# Designing a minibinder against a DUF3052 domain-containing protein

A phenylalanine sits in a loop of the target, a DUF3052 domain-containing protein, offering an aromatic ring amid a surface rich in aspartate and glutamate.

Target sequence: MATSTDPRDAERTQGAEKLGFEPGHVIQEFGFDDDVDYDLRTAIEDLTGTELVDEDFDDVTDGVIVWFRDGEGDLTDTLVDVQTVLDEGGPIWVLTPKPGREGHVGHNDIQEASTTAGLHATSTFPVAPDWSATKLGTRGRGK

Starting binder, 63 residues: SRREERRRARALVRAMKAAFRAGLYSGEEKQRLIDEFHRALQERGFLPNFALELRRWLERAAQ

The predicted pose of the binder on its target:
Amino acid sequence: MATSTDPRDAERTQGAEKLGFEPGHVIQEFGFDDDVDYDLRTAIEDLTGTELVDEDFDDVTDGVIVWFRDGEGDLTDTLVDVQTVLDEGGPIWVLTPKPGREGHVGHNDIQEASTTAGLHATSTFPVAPDWSATKLGTRGRGK
Amino acid sequence: SRREERRRARALVRAMKAAFRAGLYSGEEKQRLIDEFHRALQERGFLPNFALELRRWLERAAQ
């Protein structure tokens, strides 16, 4: 069966891989709306073998993705809420529109909200045509 | 607005999930409600991927 070799599909595959989720991980999704990148979601689900679970999933998860757009609520409050659902040490990824797109959230704003929520923003990279991902964690920087 | 309609649809899904967890419906009743909800979203012109994902949320809660 032939598949598209669209460069945008390669970006999503590489982006999903960089999120570092593992087979069997249960990943909770916050901020779902019709502007999310559905092919990126599929790429993540392909890597984990599990469907993404929604905001009111009532069990412990291995990681979180948060679709966040400037002007859509309070990032700090969202980060506090998502920490309650993680198994210890699981990553939080904040997905924001790329620079120049509507709803873009500046790096300093992500850093400030993260620090206020007791987290640290460590790395940012593109994951989809319109989206960048920033990793947040509670552990100190590596070496 | 379309944004408000999506918000209401998500809120209804949350309410339906709570009702499912409270044991208010049989498995057959849950499935009929899910089918009716999905059909209503399609008739109101919600994007297919959005409507399908909300259906998946309900199906997981109905298990």
């Amino acid at each position: 069966m032939a598949t598209s070799t669209d460069p945008r599909d390669a970006e999503r595959t590489q982006g999903a891989e960089k999120l570092g989720f593992e087979p069997g991980h249960v990943i909770q999704e916050f901020g779902f709306d019709d502007d999310v990148d559905y092919d990126l979601r599929t790429a993540i689900e392909d890597l984990t073998g599990t469907e993404l679970v929604d905001e009111d999933f009532d069990d412990v998860t291995d990681g979180v993705i948060v679709w966040f757009r400037d002007g859509e609520g309070d990032l700090t409050d969202t980060l506090v809420d998502v920490q309650t659902v993680l198994d210890e040490g699981g990553p939080i990824w904040v997905l924001t529109p790329k620079p120049g797109r509507e709803g873009h959230v500046g790096h300093n704003d992500i850093q400030e909200a993260s620090t206020t929520a007791g987290l640290h923003a460590t790395s940012t990279f593109p994951v989809a045509p319109d989206w960048s991902a920033t990793k947040l964690g509670t552990r100190g920087r590596g070496k | 607005s379309r944004r408000e309609e999506r918000r209401r649809a998500r809120a209804l899904v949350r309410a339906m999930k709570a009702a499912f967890r409270a044991g208010l419906y049989s498995g057959e009743e849950k499935q009929r409600l899910i089918d009716e909800f999905h059909r209503a979203l399609q008739e109101r012109g919600f994007l297919p991927n959005f409507a399908l994902e909300l259906r998946r949320w309900l199906e997981r809660a109905a298990q």

That phenylalanine is the target's F32. The binder faces it with helix 3, while helix 1 meets nearby acidic loops. Each step makes a change to the current lead, the best design so far, and is judged against it. All structures and outcomes here are computed predictions about the interface, not measurements.

## Step 1: K17->R

Does it matter which positive side chain occupies position 17 in the binder's helix 1?

Result: Arginine ranks worse. The original lysine forms salt bridges with the target's D54 and D56, whereas the variant cannot be placed reliably. Since the charge is preserved, arginine's bulkier tip may be the difficulty.

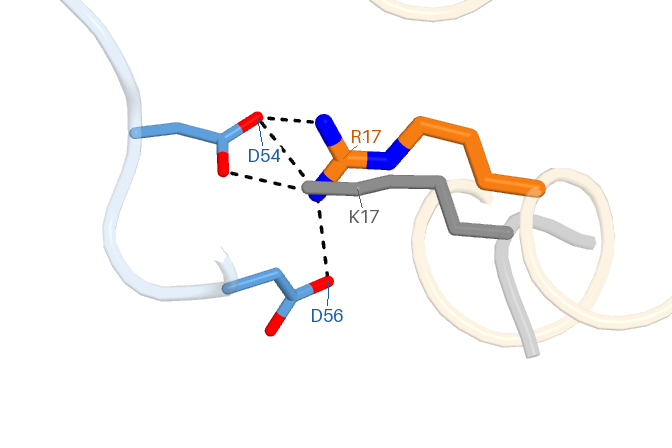
K17->R beside target D54 and D56, with the old side chain gray, the new one orange and target residues blue. Dashes in these pictures mark polar contacts in a single prediction; some don't hold up in repeat predictions, and the text doesn't count them.

## Step 2: R56->D

What follows from reversing a charge on the binder's helix 3?

Result: The ranking is about the same. Arginine only grazes the target's E51, and aspartate puts a like charge near it. The position seems peripheral enough to tolerate this, and the current lead keeps R56.

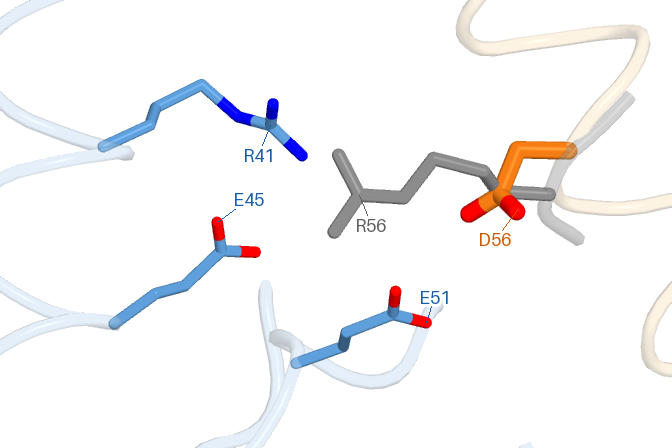
R56->D with target R41, E45 and E51.

## Step 3: R6->Y

How does tyrosine fare in place of this helix 1 arginine?

Result: It brings a predicted loss. R6 lies against the target's D33 and D34 and forms salt bridges with both. The variant has no dependable pose, plausibly because a neutral ring cannot replace that charge pairing.

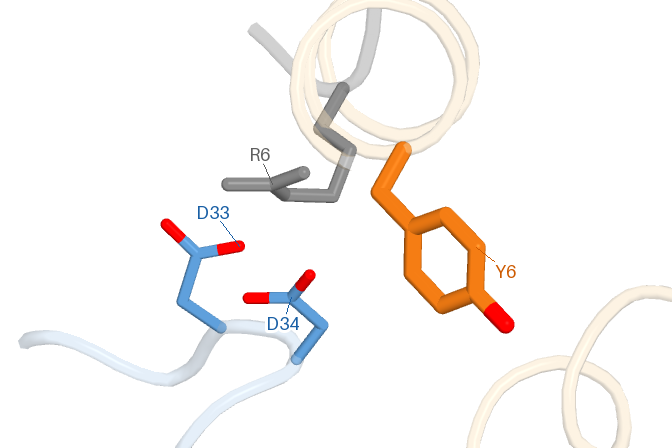
R6->Y near target D33 and D34.

## Step 4: F50->Q

What happens when a helix 3 phenylalanine becomes glutamine?

Result: The design ranks far worse. The binder's F50 rests against the target's F32, D33 and D34, and with glutamine the binding arrangement is uncertain. A flexible, polar amide is probably a poor substitute for the ring's broad packing surface.

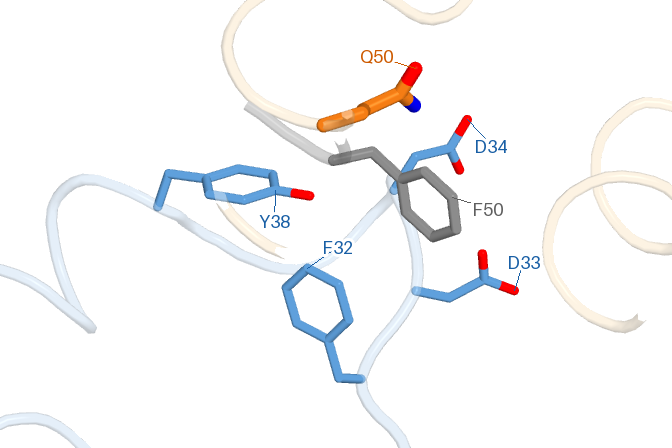
F50->Q, laid onto the earlier design's pose, with target F32, D33, D34 and Y38.

## Step 5: R10->W

How does a large aromatic side chain perform at position 10 of helix 1?

Result: The predicted loss is large. Arginine forms a salt bridge with the target's D33, while tryptophan yields no trustworthy placement. Lost charge, added bulk or both could be responsible.

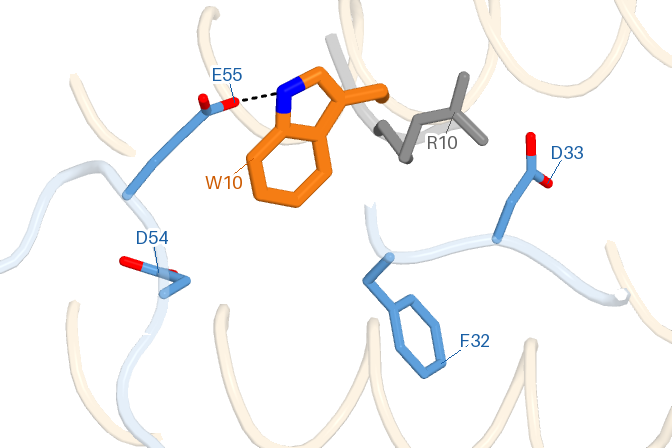
R10->W among target F32, D33, D54 and E55.

## Step 6: E53->N

What does a shorter, neutral side chain do at this helix 3 position?

Result: Asparagine ranks worse. The binder's E53 sits near the target's like-charged E29, but also lies against F32 and forms a salt bridge with R41. The variant's pose is unresolved, suggesting that glutamate's useful contacts outweigh the repulsion.

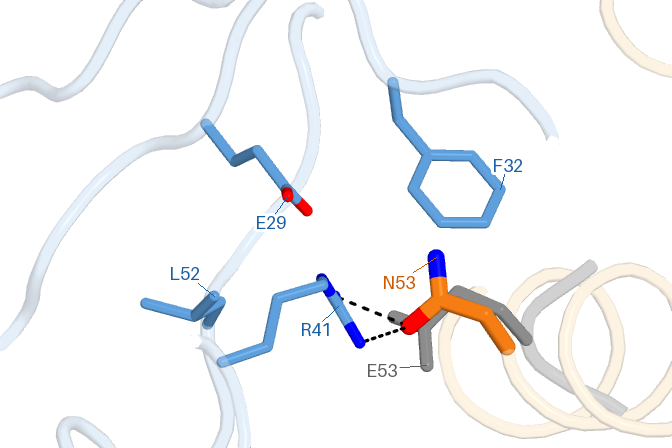
E53->N with target E29, F32, R41 and L52.

## Step 7: R60->Y

Near the end of helix 3, how does tyrosine compare with arginine?

Result: It ranks far worse. R60 makes a salt bridge with the target's E51 and a hydrogen bond to the backbone of its L52. No reliable complex emerges with tyrosine, which presumably cannot serve both roles.

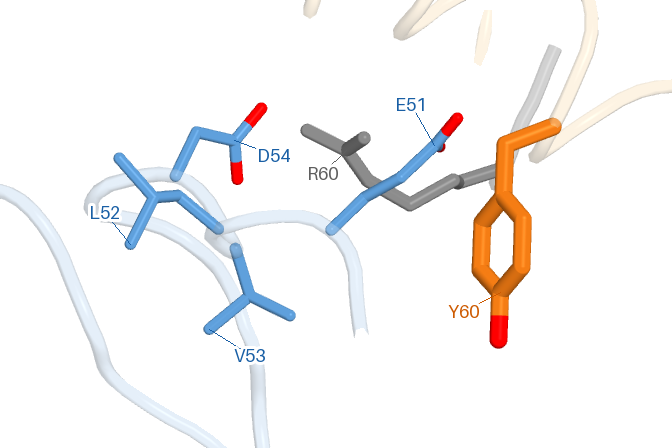
R60->Y alongside target E51, L52, V53 and D54.

## Step 8: K17->H

What if the helix 1 lysine at position 17 becomes histidine?

Result: A large predicted loss follows. Lysine pairs with the target's D54 and D56, but the histidine variant has no settled pose. Its ring, like arginine's broad tip, may fit awkwardly here.

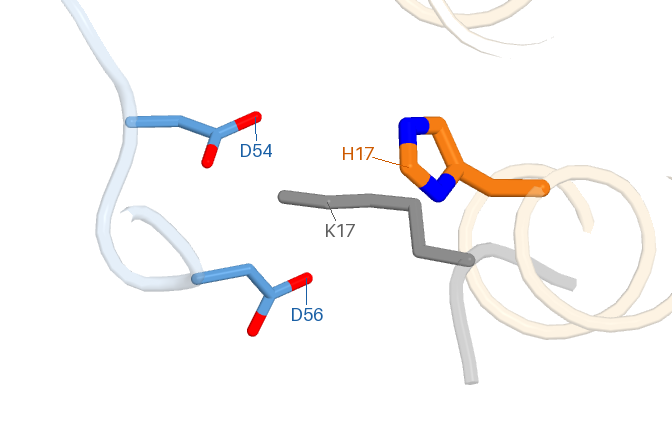
K17->H near target D54 and D56.

## Step 9: E53->P

How does the design respond to proline at position 53 of helix 3?

Result: It ranks far worse. Glutamate's contacts with the target's F32 and R41 give way to an uncertain pose. Proline removes the charge and lacks a backbone amide hydrogen, so it may also distort the helix.

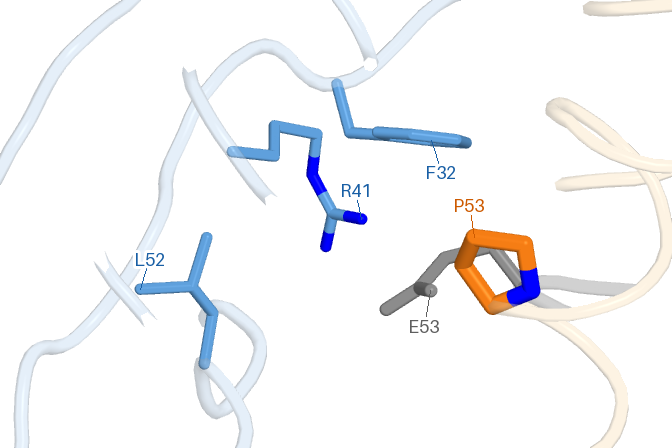
E53->P with target F32, R41 and L52.

## Step 10: L54->V

What comes of exchanging one hydrophobic side chain for a smaller one in helix 3?

Result: The change gives a large predicted loss. Leucine touches the target's F32, and the valine variant cannot be positioned with confidence. Valine's shorter reach and lower helix preference are both possible causes.

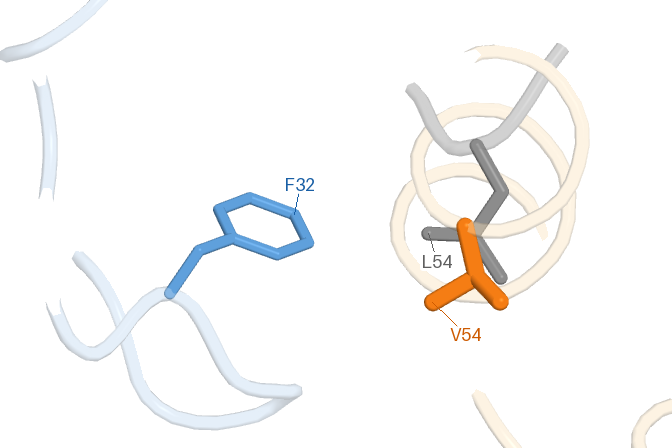
L54->V beside target F32.

## Step 11: N49->W

What is the effect of tryptophan near the start of helix 3?

Result: The ranking is essentially unchanged. Asparagine meets the target's Y38, while tryptophan also reaches its F32, D34 and V36. The contacts do not explain why broader packing earns nothing. The starting design remains the current lead.

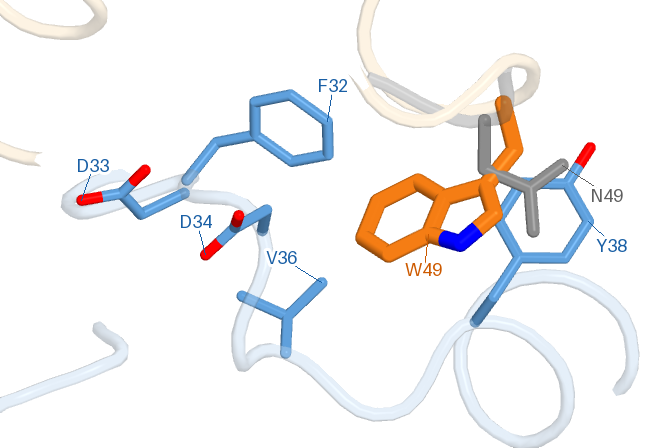
N49->W among target F32, D33, D34, V36 and Y38.

## Step 12: R10->K

How does lysine compare with arginine at position 10 of helix 1?

Result: Lysine delivers a large predicted gain and enters the current lead. Arginine's salt bridge with the target's D33 is replaced by a hydrogen bond to the backbone of target F32. A slim side chain with a compact positive tip may suit this loop better than either arginine or tryptophan.

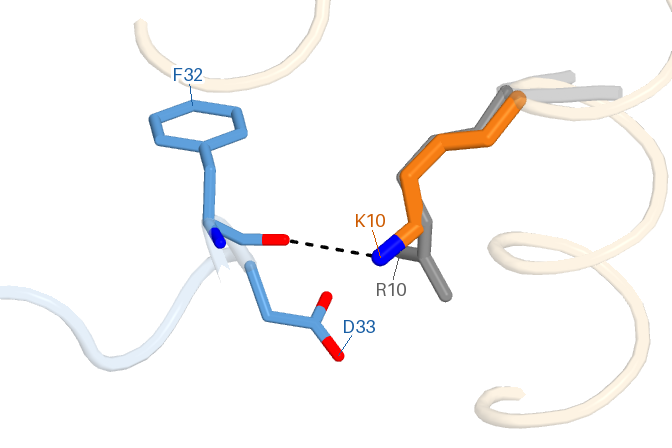
R10->K with target F32 and D33.

## Step 13: R6->K

What does the same exchange do one helical turn earlier?

Result: Here lysine ranks worse, so R6 stays. Both side chains lie against the target's D33 and D34 and form salt bridges with them, leaving the difference unexplained by contacts.

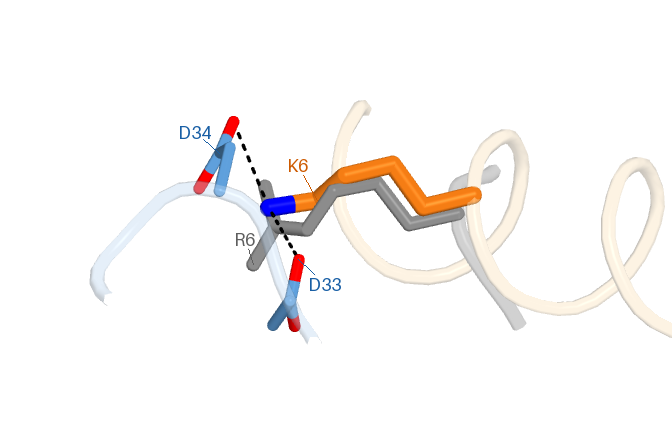
R6->K beside target D33 and D34.

## Step 14: K10->E

What happens if the binder's position 10 turns negative?

Result: The predicted loss is large. Lysine's hydrogen bond to the target's F32 backbone disappears, glutamate only brushes that residue, and the binder's L54 loses its packing against it. Glutamate's side chain cannot donate the bond and is probably repelled by the acidic loop.

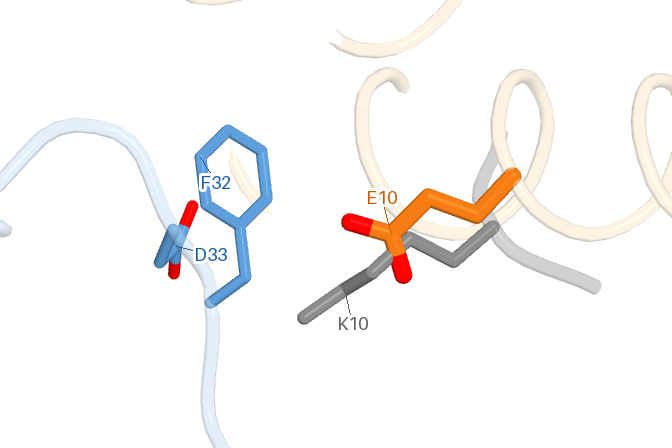
K10->E near target F32 and D33.

## Step 15: L47->S

How does a small polar residue fare in the binder's loop before helix 3?

Result: Serine ranks better and joins K10 in the current lead. Leucine leans on the target's D34, whereas serine hydrogen-bonds to it, likely a better match for a carboxylate. Elsewhere, the binder's F50 gains a backbone hydrogen bond to target Y38 but stops packing against target D33, and binder L54 loses its packing against target F32.

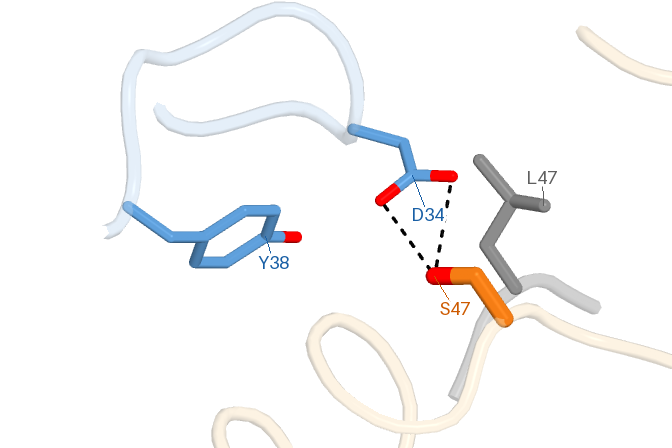
L47->S with target D34 and Y38.

## Step 16: L54->V

With K10 and S47 now in the binder, how does valine do at position 54?

Result: Again it ranks far worse. Leucine now only skims the target's F32, and valine makes no lasting target contact. The binder's R56 also loses its salt bridge with target E45, its packing against E51 and its proximity to like-charged R41. Leucine may therefore matter mainly by supporting the shape or placement of helix 3.

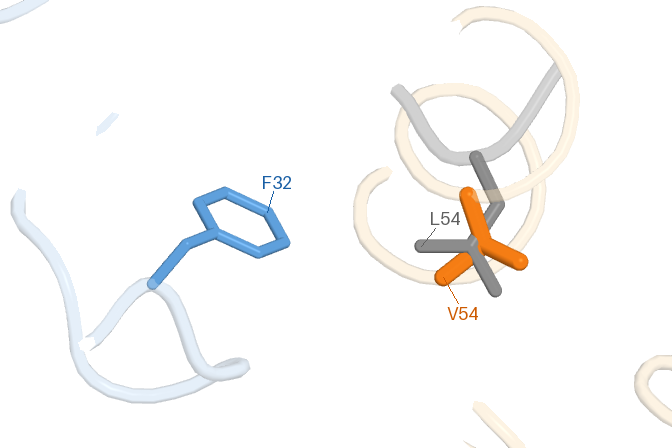
L54->V next to target F32.

## Step 17: K17->A

What follows from trimming this helix 1 lysine to alanine?

Result: The change is a predicted gain and is carried forward. Lysine packs against the target's D56 and pairs with D54 and D56, while alanine has no persistent target contact. However, the binder's R14 gains salt bridges with target E55 and D56, and binder R21 settles against D56, although binder E53 loses its packing against target R41.

A small residue may let neighboring arginines reach the acidic loop. That would fit the losses with bulkier arginine and histidine, though those changes are made in an earlier design.

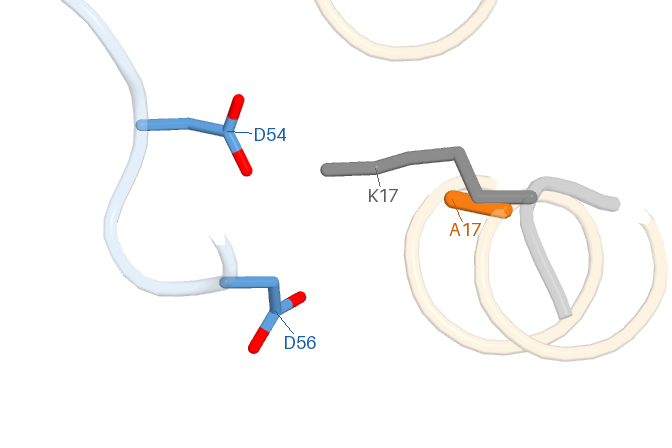
K17->A with target D54 and D56.

## Step 18: R6->K

How does lysine at position 6 fare once the binder also carries S47 and A17?

Result: It ranks far worse. Arginine lies against the target's D33 and D34 with a salt bridge to D33, while lysine packs and pairs only with D34. Arginine's longer reach and broad charged group may span this loop better, consistent with the losses for both tyrosine and lysine.

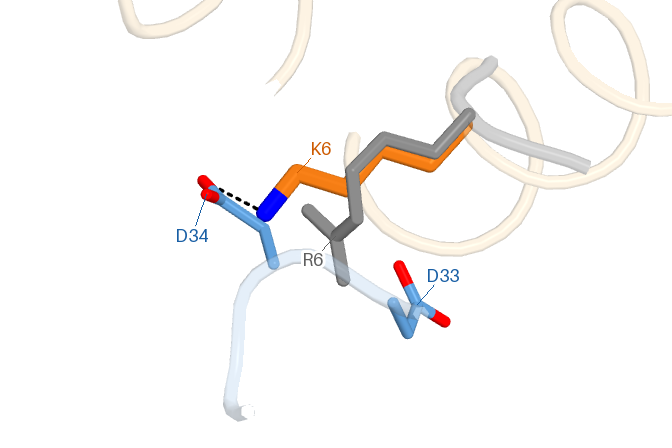
R6->K alongside target D33 and D34.

## Step 19: R3->D

What does reversing a charge near the start of helix 1 do?

Result: The ranking holds about level, and the current lead keeps R3. Arginine forms a salt bridge with the target's E72, whereas aspartate finds no stable partner. This outlying pair apparently contributes little.

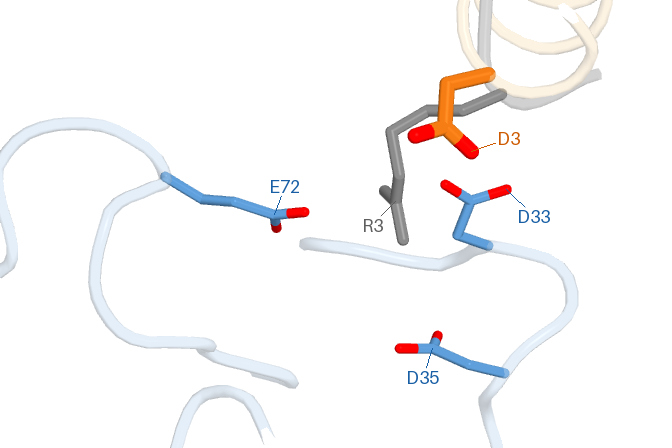
R3->D with target D33, D35 and E72.

## The resulting design

The best design combines R10->K, L47->S and K17->A. It ranks far better than the start, and its interface is predicted with confidence.

Final sequence: SRREERRRAKALVRAMAAAFRAGLYSGEEKQRLIDEFHRALQERGFSPNFALELRRWLERAAQ

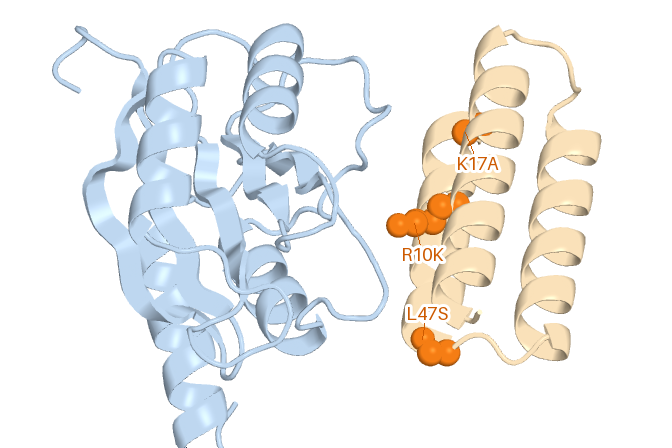
The whole final complex, with the target pale blue, the binder pale orange and side chains that differ from the start as orange spheres.

## What this target wants from a binder

The predictions favor aromatic packing around the target's F32, bordered by positive side chains and hydrogen-bond donors for its acidic loops. On the binder's helix 3, F50 and W57 supply the rings, though W57 is never varied. Glutamate at binder position 53 pairs with target R41, arginine at 60 engages the target stretch from E51 to D54, and leucine is preferred at binder position 54 despite little direct contact.

On helix 1, the predictions favor arginine at 6 for the target's D33 and D34, lysine at 10 for its F32 backbone, and a small residue at 17, with binder R14 and R21 reaching target D56. In the binder's loop, serine at 47 suits target D34. Binder positions 3, 49 and 56 tolerate the changes tried without benefit.

The predictions argue against treating lysine and arginine as interchangeable, or putting aromatic rings at binder positions 6, 10 and 60. They also disfavor negative charge at 10, bulk at 17, glutamine at 50, asparagine or proline at 53, and valine at 54.